# Side-chain changes in a nanobody designed against ribosomal protein L29

The target, from *Thermococcus* 50S ribosomal protein L29, has the sequence: MENLKLIQKKLEVVKKHKELLMLEEAKLIRMMYQRKAGVSKKLAVVKREKFMALAQEAKLLRILKQNGYPAV

The starting binder is a nanobody (VHH) with the sequence: QVQLQESGGGLVQPGGSLRLSCAASGFTSDSYYMSWVRQAPGEGREWVSSIRWSSGTTYYADSVKGRFTIARDNVKNTLYLLMDSLKSDDTAVYYCARFDLREAEISWGQGTQVTVSS

In silico complex, binder last:
């Protein structure tokens, strides 16, 4: 059973990196429309990392919800 | 197990500079982010900067952009934060954190105190 304060700290880090990845994804999509080279490989990495962060966020939110903590 | 140890904090005057270090050990993956997070007395934690270890891609909070530089040394497994043009608002305990996307692991250091005061 993990410490709930530690889970909240982990969630803060995961949410921040999810936000950073979403912003980077939007930037890379704009660069693709500008036909800049090398963007599709970078975009694939960022999309994969974004999905990993979303999965971790959902897991941590479920743990908090199951222990009576608000999801926010 | 992952171990993170910060150093380099201290007392500086406004406008001064410091370099923080975070020595990392106990892991074999390169698929992670390293971050600096700070906490001032009586306040919540504030994310400062991150680096994607594999590519060197860097990210900064607006409050430190242009003044702070995050850097890595792959040979020494060390993360740096170069802080210039320090202000009183930068006074905080600075923590090093490692976020491993594949292992779903987040590790934290013990922190190093930075005090900006005349």
């Amino acid at each position: 059973m993990e410490n709930l304060k530690l889970i909240q700290k982990k969630l803060e880090v995961v949410k921040k990196h999810k936000e950073l990845l979403m912003l980077e994804e939007a930037k890379l999509i704009r660069m693709m429309y500008q036909r800049k080279a090398g963007v599709s490989k970078k975009l694939a990495v960022v999309k994969r990392e974004k999905f990993m962060a979303l999965a971790q966020e959902a897991k941590l939110l479920r743990i908090l919800k199951q222990n009576g903590y608000p999801a926010v | 197990q992952v171990q993170l140890q910060e150093s380099g904090g201290g007392l500086v005057q406004p406008g001064g500079s410091l370099r923080l270090s975070c020595a990392a050990s106990g892991f074999t993956s390169d698929s992670y982010y390293m971050s600096w997070v700070r906490q001032a007395p009586g306040e919540g934690r504030e994310w400062v900067s991150s680096i994607r270890w594999s590519s060197g891609t860097t990210y900064y909070a607006d409050s430190v952009k242009g003044r702070f530089t995050i850097a890595r040394d792959n040979v020494k497994n060390t993360l740096y934060l170069l802080m210039d043009s320090l202000k009183s608002d930068d006074t905080a305990v600075y923590y090093c954190a490692r976020f491993d996307l594949r292992e779903a692991e987040i590790s934290w250091g013990q922190g190093t105190q930075v005090t900006v005061s005349s």

The site is a helical surface on which the target's Val13, Val14, Leu20, Leu21 and Met52 lie among polar and charged residues, including Lys10, His17, Glu24, Arg48, Glu49 and Gln56. Numbering runs sequentially along each chain and follows no antibody scheme.

All structures and binding effects described here are inferred by computation rather than observed. Each candidate is made from, and compared with, the best design so far, called the template.

## p.Ile106Val

One would expect p.Ile106Val to bind the target more tightly than the starting design. Both side chains at this CDR3 position rest against the target's Lys10 and Val13, so the contacts do not explain the gain, although the shorter valine may fit more comfortably. The candidate becomes the template.

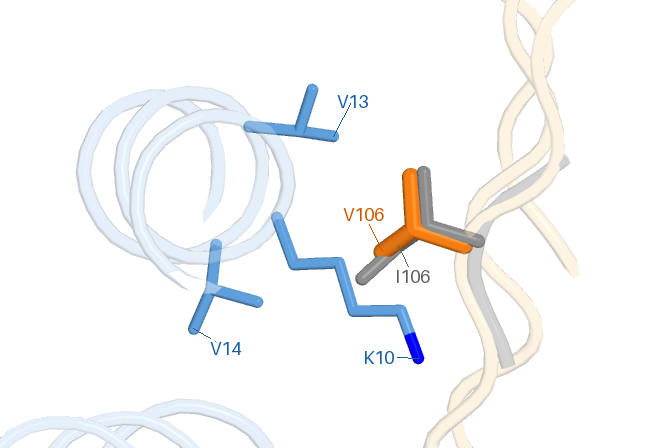
The p.Ile106Val change, with the old side chain in gray, the new one in orange, and target Lys10, Val13 and Val14 in blue. Only one of the repeated predictions is pictured each time, with dashes for its possible hydrogen bonds; only those that persist from model to model count as bonds in the text.

## p.Asp30Ser + p.Ser31Arg + p.Arg102Gly

For p.Asp30Ser + p.Ser31Arg + p.Arg102Gly, the computed verdict is detrimental. None of the replaced residues, two in CDR1 and one in CDR3, touches the target steadily, but the new Arg31 brings a positive charge near target Arg48. Binder Tyr33 leaves target Glu49 for Leu21, and binder Arg52 loses its salt bridge to Glu24. Repulsion and lost polar contacts may both contribute, though no single change can be blamed. The template is retained.

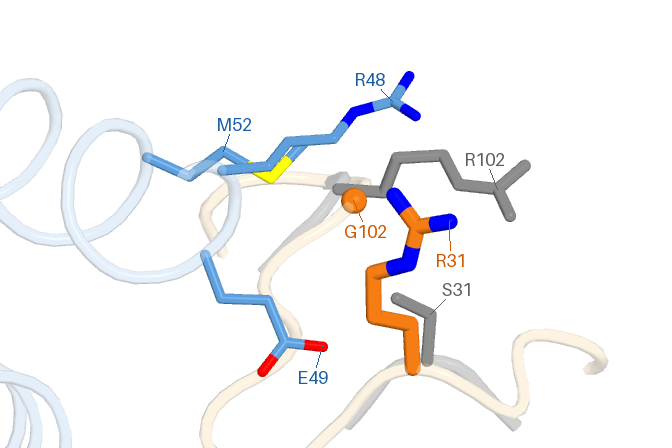
The p.Ser31Arg and p.Arg102Gly changes, with target Arg48, Glu49 and Met52.

## p.Ser35Gln

According to the model, p.Ser35Gln probably lowers affinity. Glutamine at this CDR1 position keeps the hydrogen bond to target His17 and adds packing against Val13 and His17, while binder Phe99 reaches Gln56. However, binder Tyr33 stops packing against Glu49, and binder Arg52 loses its bridge to Glu24. The longer side chain may unsettle its neighbours, and it is not kept.

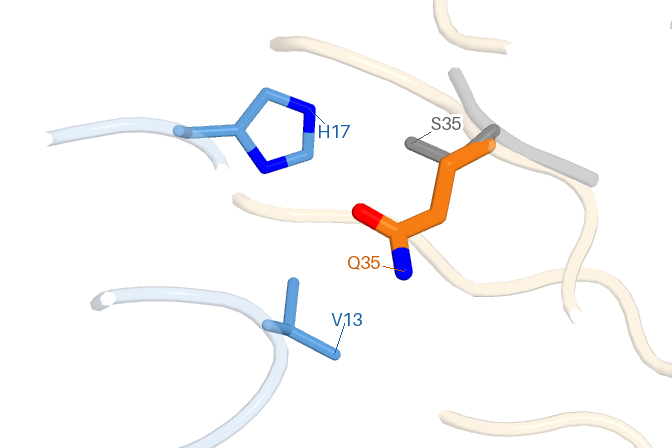
The p.Ser35Gln change beside target Val13 and His17.

## p.Ser31Arg + p.Tyr59Phe + p.Arg102Gly

The candidate p.Ser31Arg + p.Tyr59Phe + p.Arg102Gly is expected to bind more tightly than the template. In CDR2, Phe59 gives up the tyrosine's hydrogen bond to target Glu24, still lies against Leu20 and Glu24, and now reaches Leu23. Binder Arg31 has no steady partner, and Gly102 only grazes target Met52.

Nearby, binder Tyr33 exchanges target Glu49 for Leu20, Leu21 and a hydrogen bond to Glu24, and binder Ser50 loses its packing against His17. This comparison alone cannot apportion the credit, and all three changes pass into the template.

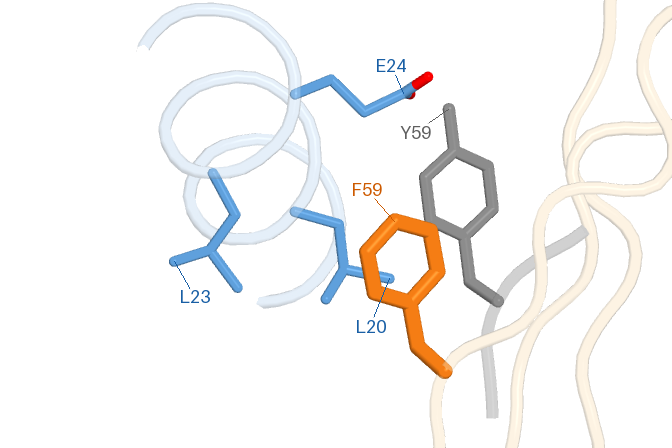
The p.Tyr59Phe change, with target Leu20, Leu23 and Glu24.

## p.Phe59Tyr

The reversion p.Phe59Tyr is predicted to be strongly detrimental. The restored hydroxyl bonds to target Glu24, but the ring loses its packing against Leu23 and Glu24. In the binder, Tyr33 returns to target Glu49, Ser50 again lies against His17, and Arg31 approaches the like-charged Arg48.

Because position 59 alone changes, the candidate shows that phenylalanine is favored in this background. A nonpolar ring plausibly suits the target's leucines better, even at the price of a hydrogen bond. Phe59 stays.

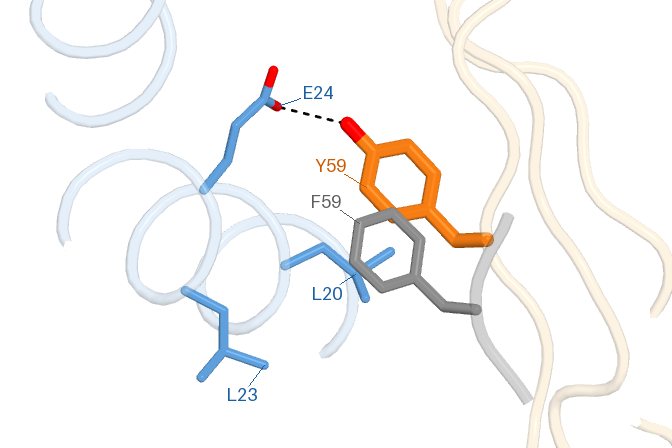
The p.Phe59Tyr change, with target Leu20, Leu23 and Glu24.

## p.Arg52Ile

In the model, p.Arg52Ile probably lowers affinity sharply. Arg52 in CDR2 forms salt bridges with both Glu24 and Glu49 of the target, which a short, uncharged isoleucine cannot do. The candidate has no reliable placement on the target, so the loss of charge pairing is an inferred cause. Arginine is retained.

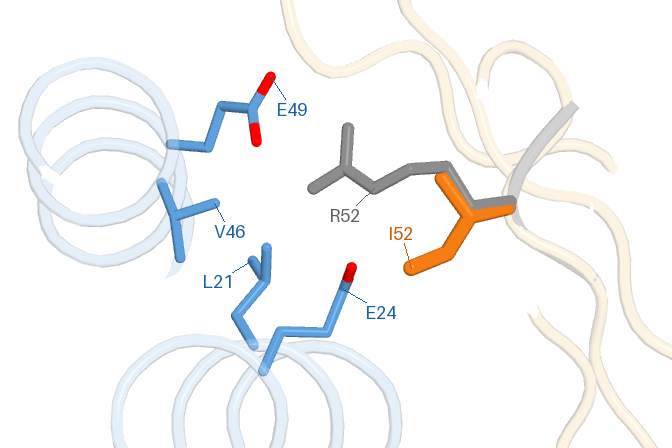
The p.Arg52Ile variant laid onto the template's pose, with target Leu21, Glu24, Val46 and Glu49.

## p.Val106Asp

One would expect p.Val106Asp to bind far more weakly than the template. Binder Val106 touches target Lys10 and Val13, whereas with aspartate no dependable complex emerges. An acid might seem a good partner for lysine, but this position probably meets the lysine's hydrocarbon stem and the adjacent valine, where burying a charge is costly. The change is discarded.

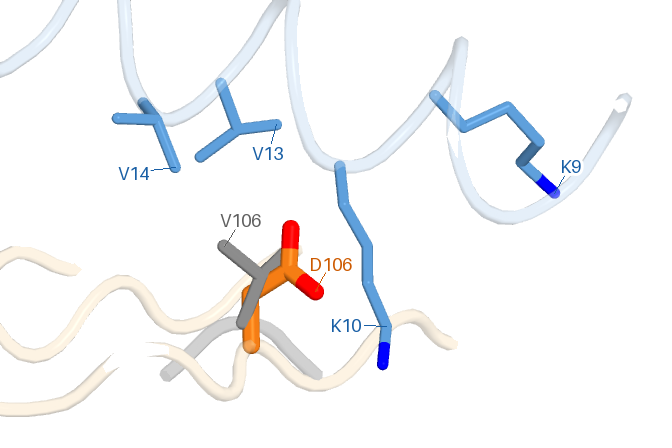
The p.Val106Asp variant laid onto the template's pose, with target Lys9, Lys10, Val13 and Val14.

## p.Ser50His + p.Arg52Lys + p.Val106Asn

For p.Ser50His + p.Arg52Lys + p.Val106Asn, the computed verdict is strongly detrimental. The binding geometry becomes uncertain. Histidine may crowd the space where binder Ser50 bonds to target His17, lysine may fail to span the two glutamates, and asparagine puts a polar group beside target Val13. These effects cannot be separated, and the template stands.

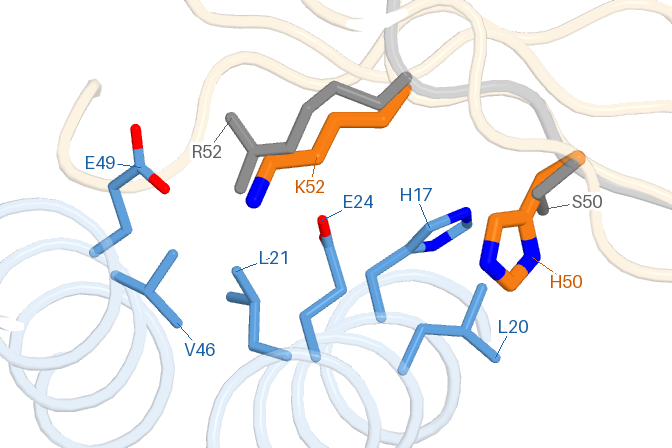
The p.Ser50His and p.Arg52Lys changes laid onto the template's pose, with target His17, Leu20, Glu24 and Glu49.

## p.Ser50Lys

The model suggests that p.Ser50Lys greatly reduces affinity. The small CDR2 serine hydrogen-bonds to target His17, and its replacement leaves no trustworthy arrangement of the two chains. A long, charged side chain probably lacks room here. Serine is kept.

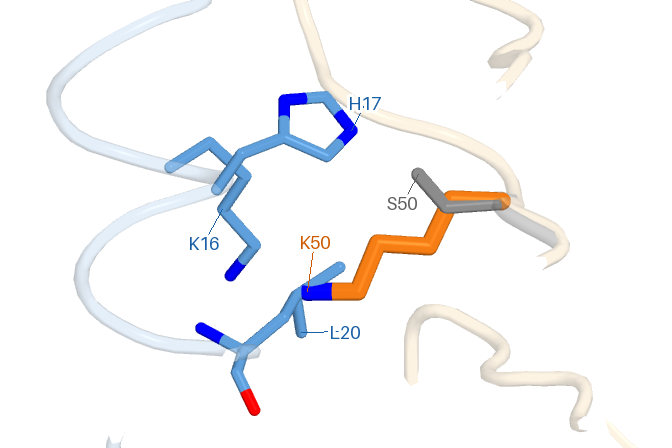
The p.Ser50Lys variant laid onto the template's pose, with target Lys16, His17 and Leu20.

## p.Tyr33Gln

Much weaker binding is expected of p.Tyr33Gln. In the template, Tyr33 of CDR1 lies against target His17, Leu20 and Leu21 and hydrogen-bonds to Glu24. The candidate cannot be positioned with confidence. Glutamine can still form hydrogen bonds, so the missing ring surface is a likely cause. The template is unchanged.

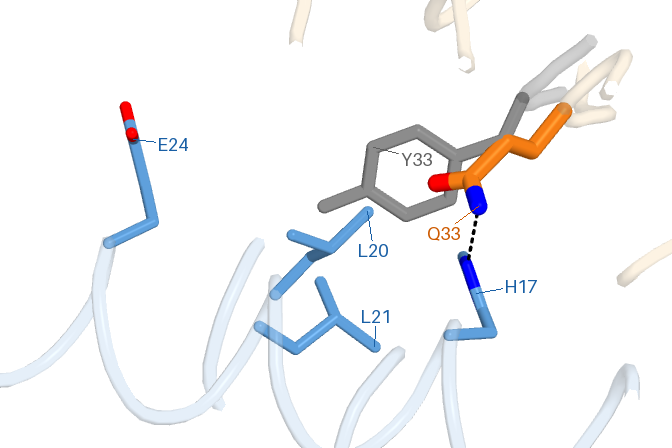
The p.Tyr33Gln change, with target His17, Leu20, Leu21 and Glu24.

## p.Phe99Tyr

The predicted effect of p.Phe99Tyr is beneficial. This CDR3 ring keeps its contacts with target Val13, Val14 and His17 and trades Ala53 for Gln56, with which it also forms a hydrogen bond. Adding a polar contact while preserving most of the packing plausibly explains the gain.

Binder Tyr33 meanwhile moves from target Leu20, Leu21 and Glu24 to Glu49. Binder Arg31 again nears target Arg48, so that proximity does not preclude improvement. The candidate becomes the template.

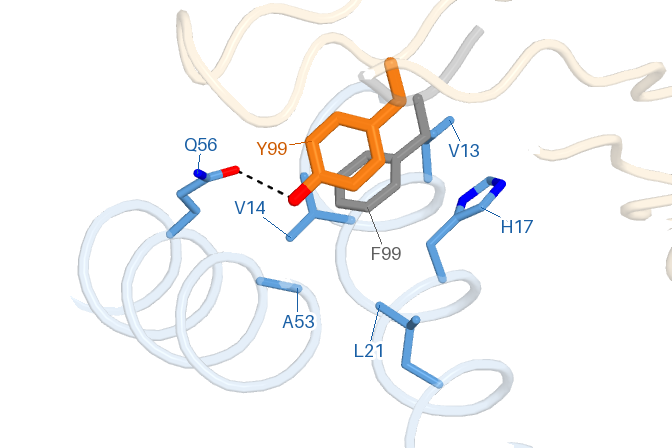
The p.Phe99Tyr change, with target Val13, Val14, His17, Ala53 and Gln56.

## p.Ser50Gln + p.Thr57His + p.Tyr99Phe

According to the model, p.Ser50Gln + p.Thr57His + p.Tyr99Phe probably lowers affinity greatly. No convincing complex is obtained. The candidate removes the hydroxyl that bonds to target Gln56 and enlarges two CDR2 residues, Ser50 against target His17 and Thr57 at the fringe of Glu24. Since earlier templates accommodate Phe99, crowding in CDR2 may contribute, but no change is isolated and none is kept.

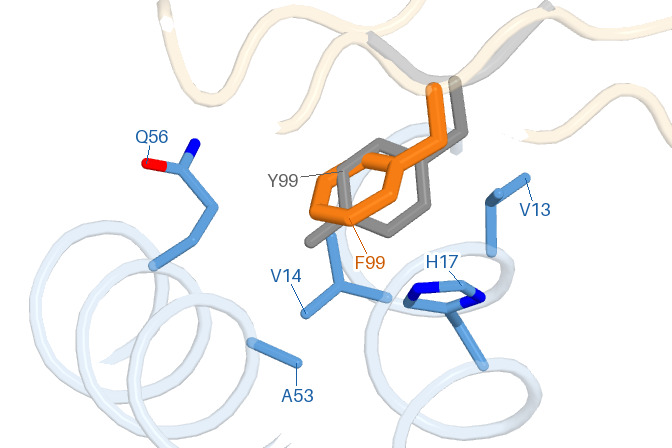
The p.Tyr99Phe change, with target Val13, Val14, His17 and Gln56.

## p.Gly102Trp

One would expect p.Gly102Trp to bind about as tightly as the template. Where the CDR3 glycine only brushes target Met52, tryptophan lies against both Arg48 and Met52. The added contact brings no evident advantage, perhaps because it is peripheral, and glycine remains.

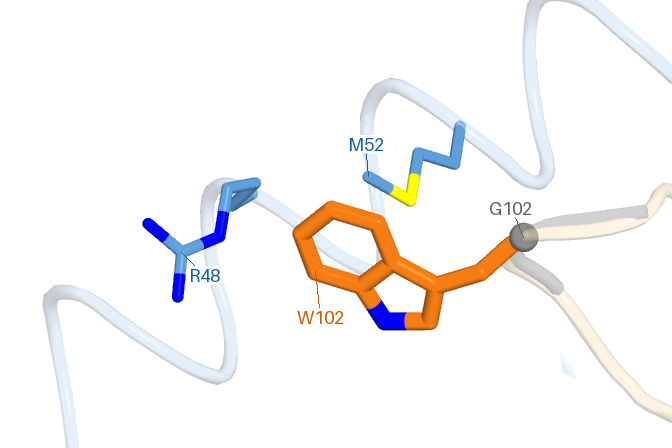
The p.Gly102Trp change beside target Arg48 and Met52.

## p.Ser50Arg + p.Arg52Tyr + p.Leu101Val

For p.Ser50Arg + p.Arg52Tyr + p.Leu101Val, the modelled verdict is strongly detrimental. The candidate has no well-defined binding mode. It introduces bulk beside target His17, removes the charge that pairs with Glu24 and Glu49, and shortens a CDR3 leucine that rests on target Glu49 and Met52. Any of these could be responsible, and the template is retained.

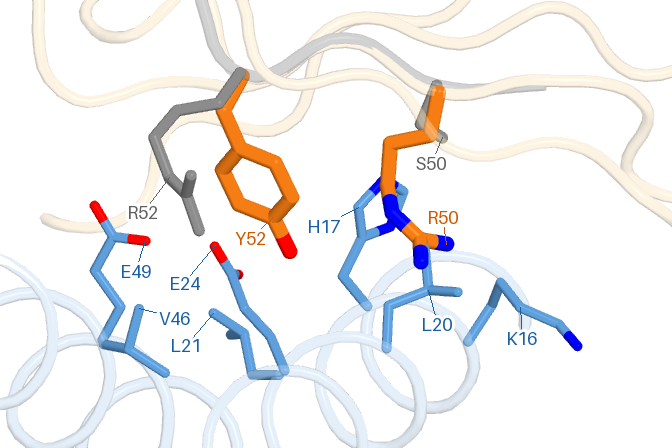
The p.Ser50Arg and p.Arg52Tyr changes laid onto the template's pose, with target Lys16, His17, Glu24 and Glu49.

## p.Tyr99Ile

The model indicates that p.Tyr99Ile probably causes a large loss of affinity. Isoleucine still touches target Val13 and His17 but no longer reaches Val14 or Gln56. Binder Leu101 also loses its backbone hydrogen bond to Gln56, and binder Val106 its contact with Val13. The ring thus appears to span this patch and support the rest of CDR3. Tyrosine stays.

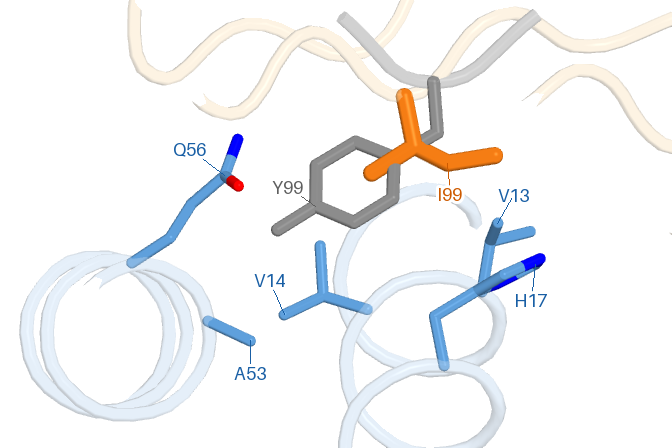
The p.Tyr99Ile change, with target Val13, Val14, His17 and Gln56.

## p.Tyr33Ile

The p.Tyr33Ile candidate is expected to bind far more weakly than the template. Binder Tyr33 here contacts target His17 and Glu49 and hydrogen-bonds to the latter, whereas the isoleucine variant has no secure placement. Together with the glutamine result, this suggests that neither hydrophobicity nor polarity alone replaces tyrosine. The change is not adopted.

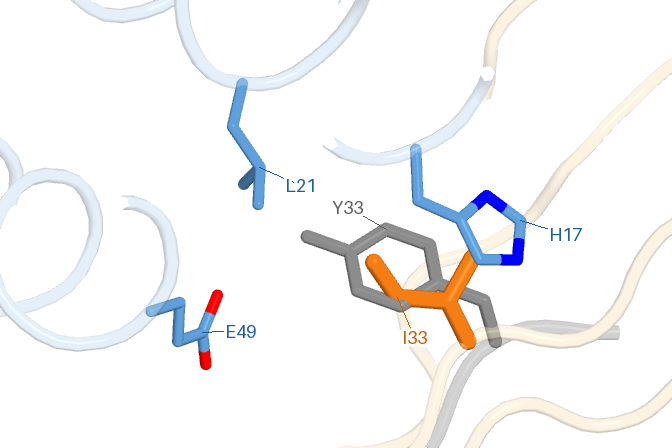
The p.Tyr33Ile change, with target His17, Leu21 and Glu49.

## The resulting design and the preferences of the site

The best design carries p.Ser31Arg + p.Tyr59Phe + p.Phe99Tyr + p.Arg102Gly + p.Ile106Val. Its interface is modelled with confidence, and it is predicted to bind far better than the starting design.

Its sequence is: QVQLQESGGGLVQPGGSLRLSCAASGFTSDRYYMSWVRQAPGEGREWVSSIRWSSGTTFYADSVKGRFTIARDNVKNTLYLLMDSLKSDDTAVYYCARYDLGEAEVSWGQGTQVTVSS

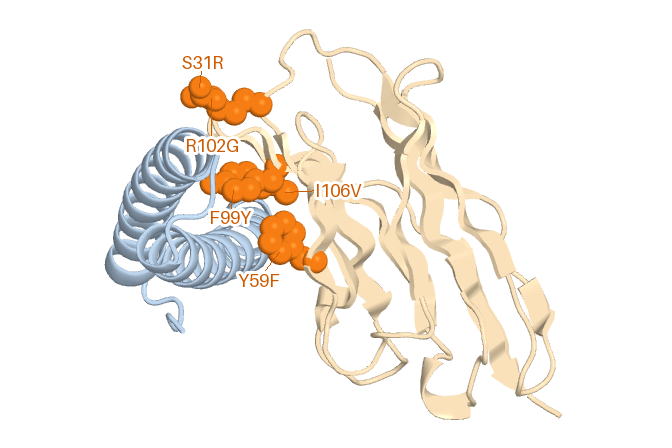
The final complex, with the target in pale blue, the binder in pale orange, and side chains that differ from the start as orange spheres.

The predictions favor a binder that surrounds target His17 with aromatic rings and small polar residues: tyrosines at binder positions 33 and 99, and serines at 35 and 50. They also favor arginine at 52 to pair with target Glu24 and Glu49, phenylalanine at 59 against Leu20, and a compact, nonpolar valine at 106 against Lys10 and Val13. The binder's framework residues Arg45, Trp47 and Trp108 contact the target too, as do Leu101, Ala104 and Glu105 in CDR3, but their individual importance is untested. Neither Arg31 nor Gly102 is shown to help alone, and position 102 tolerates tryptophan.

The predictions weigh against enlarging the two serines, removing the ring at 33 or 99, replacing Arg52, restoring the hydroxyl at 59, or placing an acid at 106. They favor an added hydrogen bond where the residue's own packing and that of the wider interface can accommodate it, as appears to happen with Tyr99.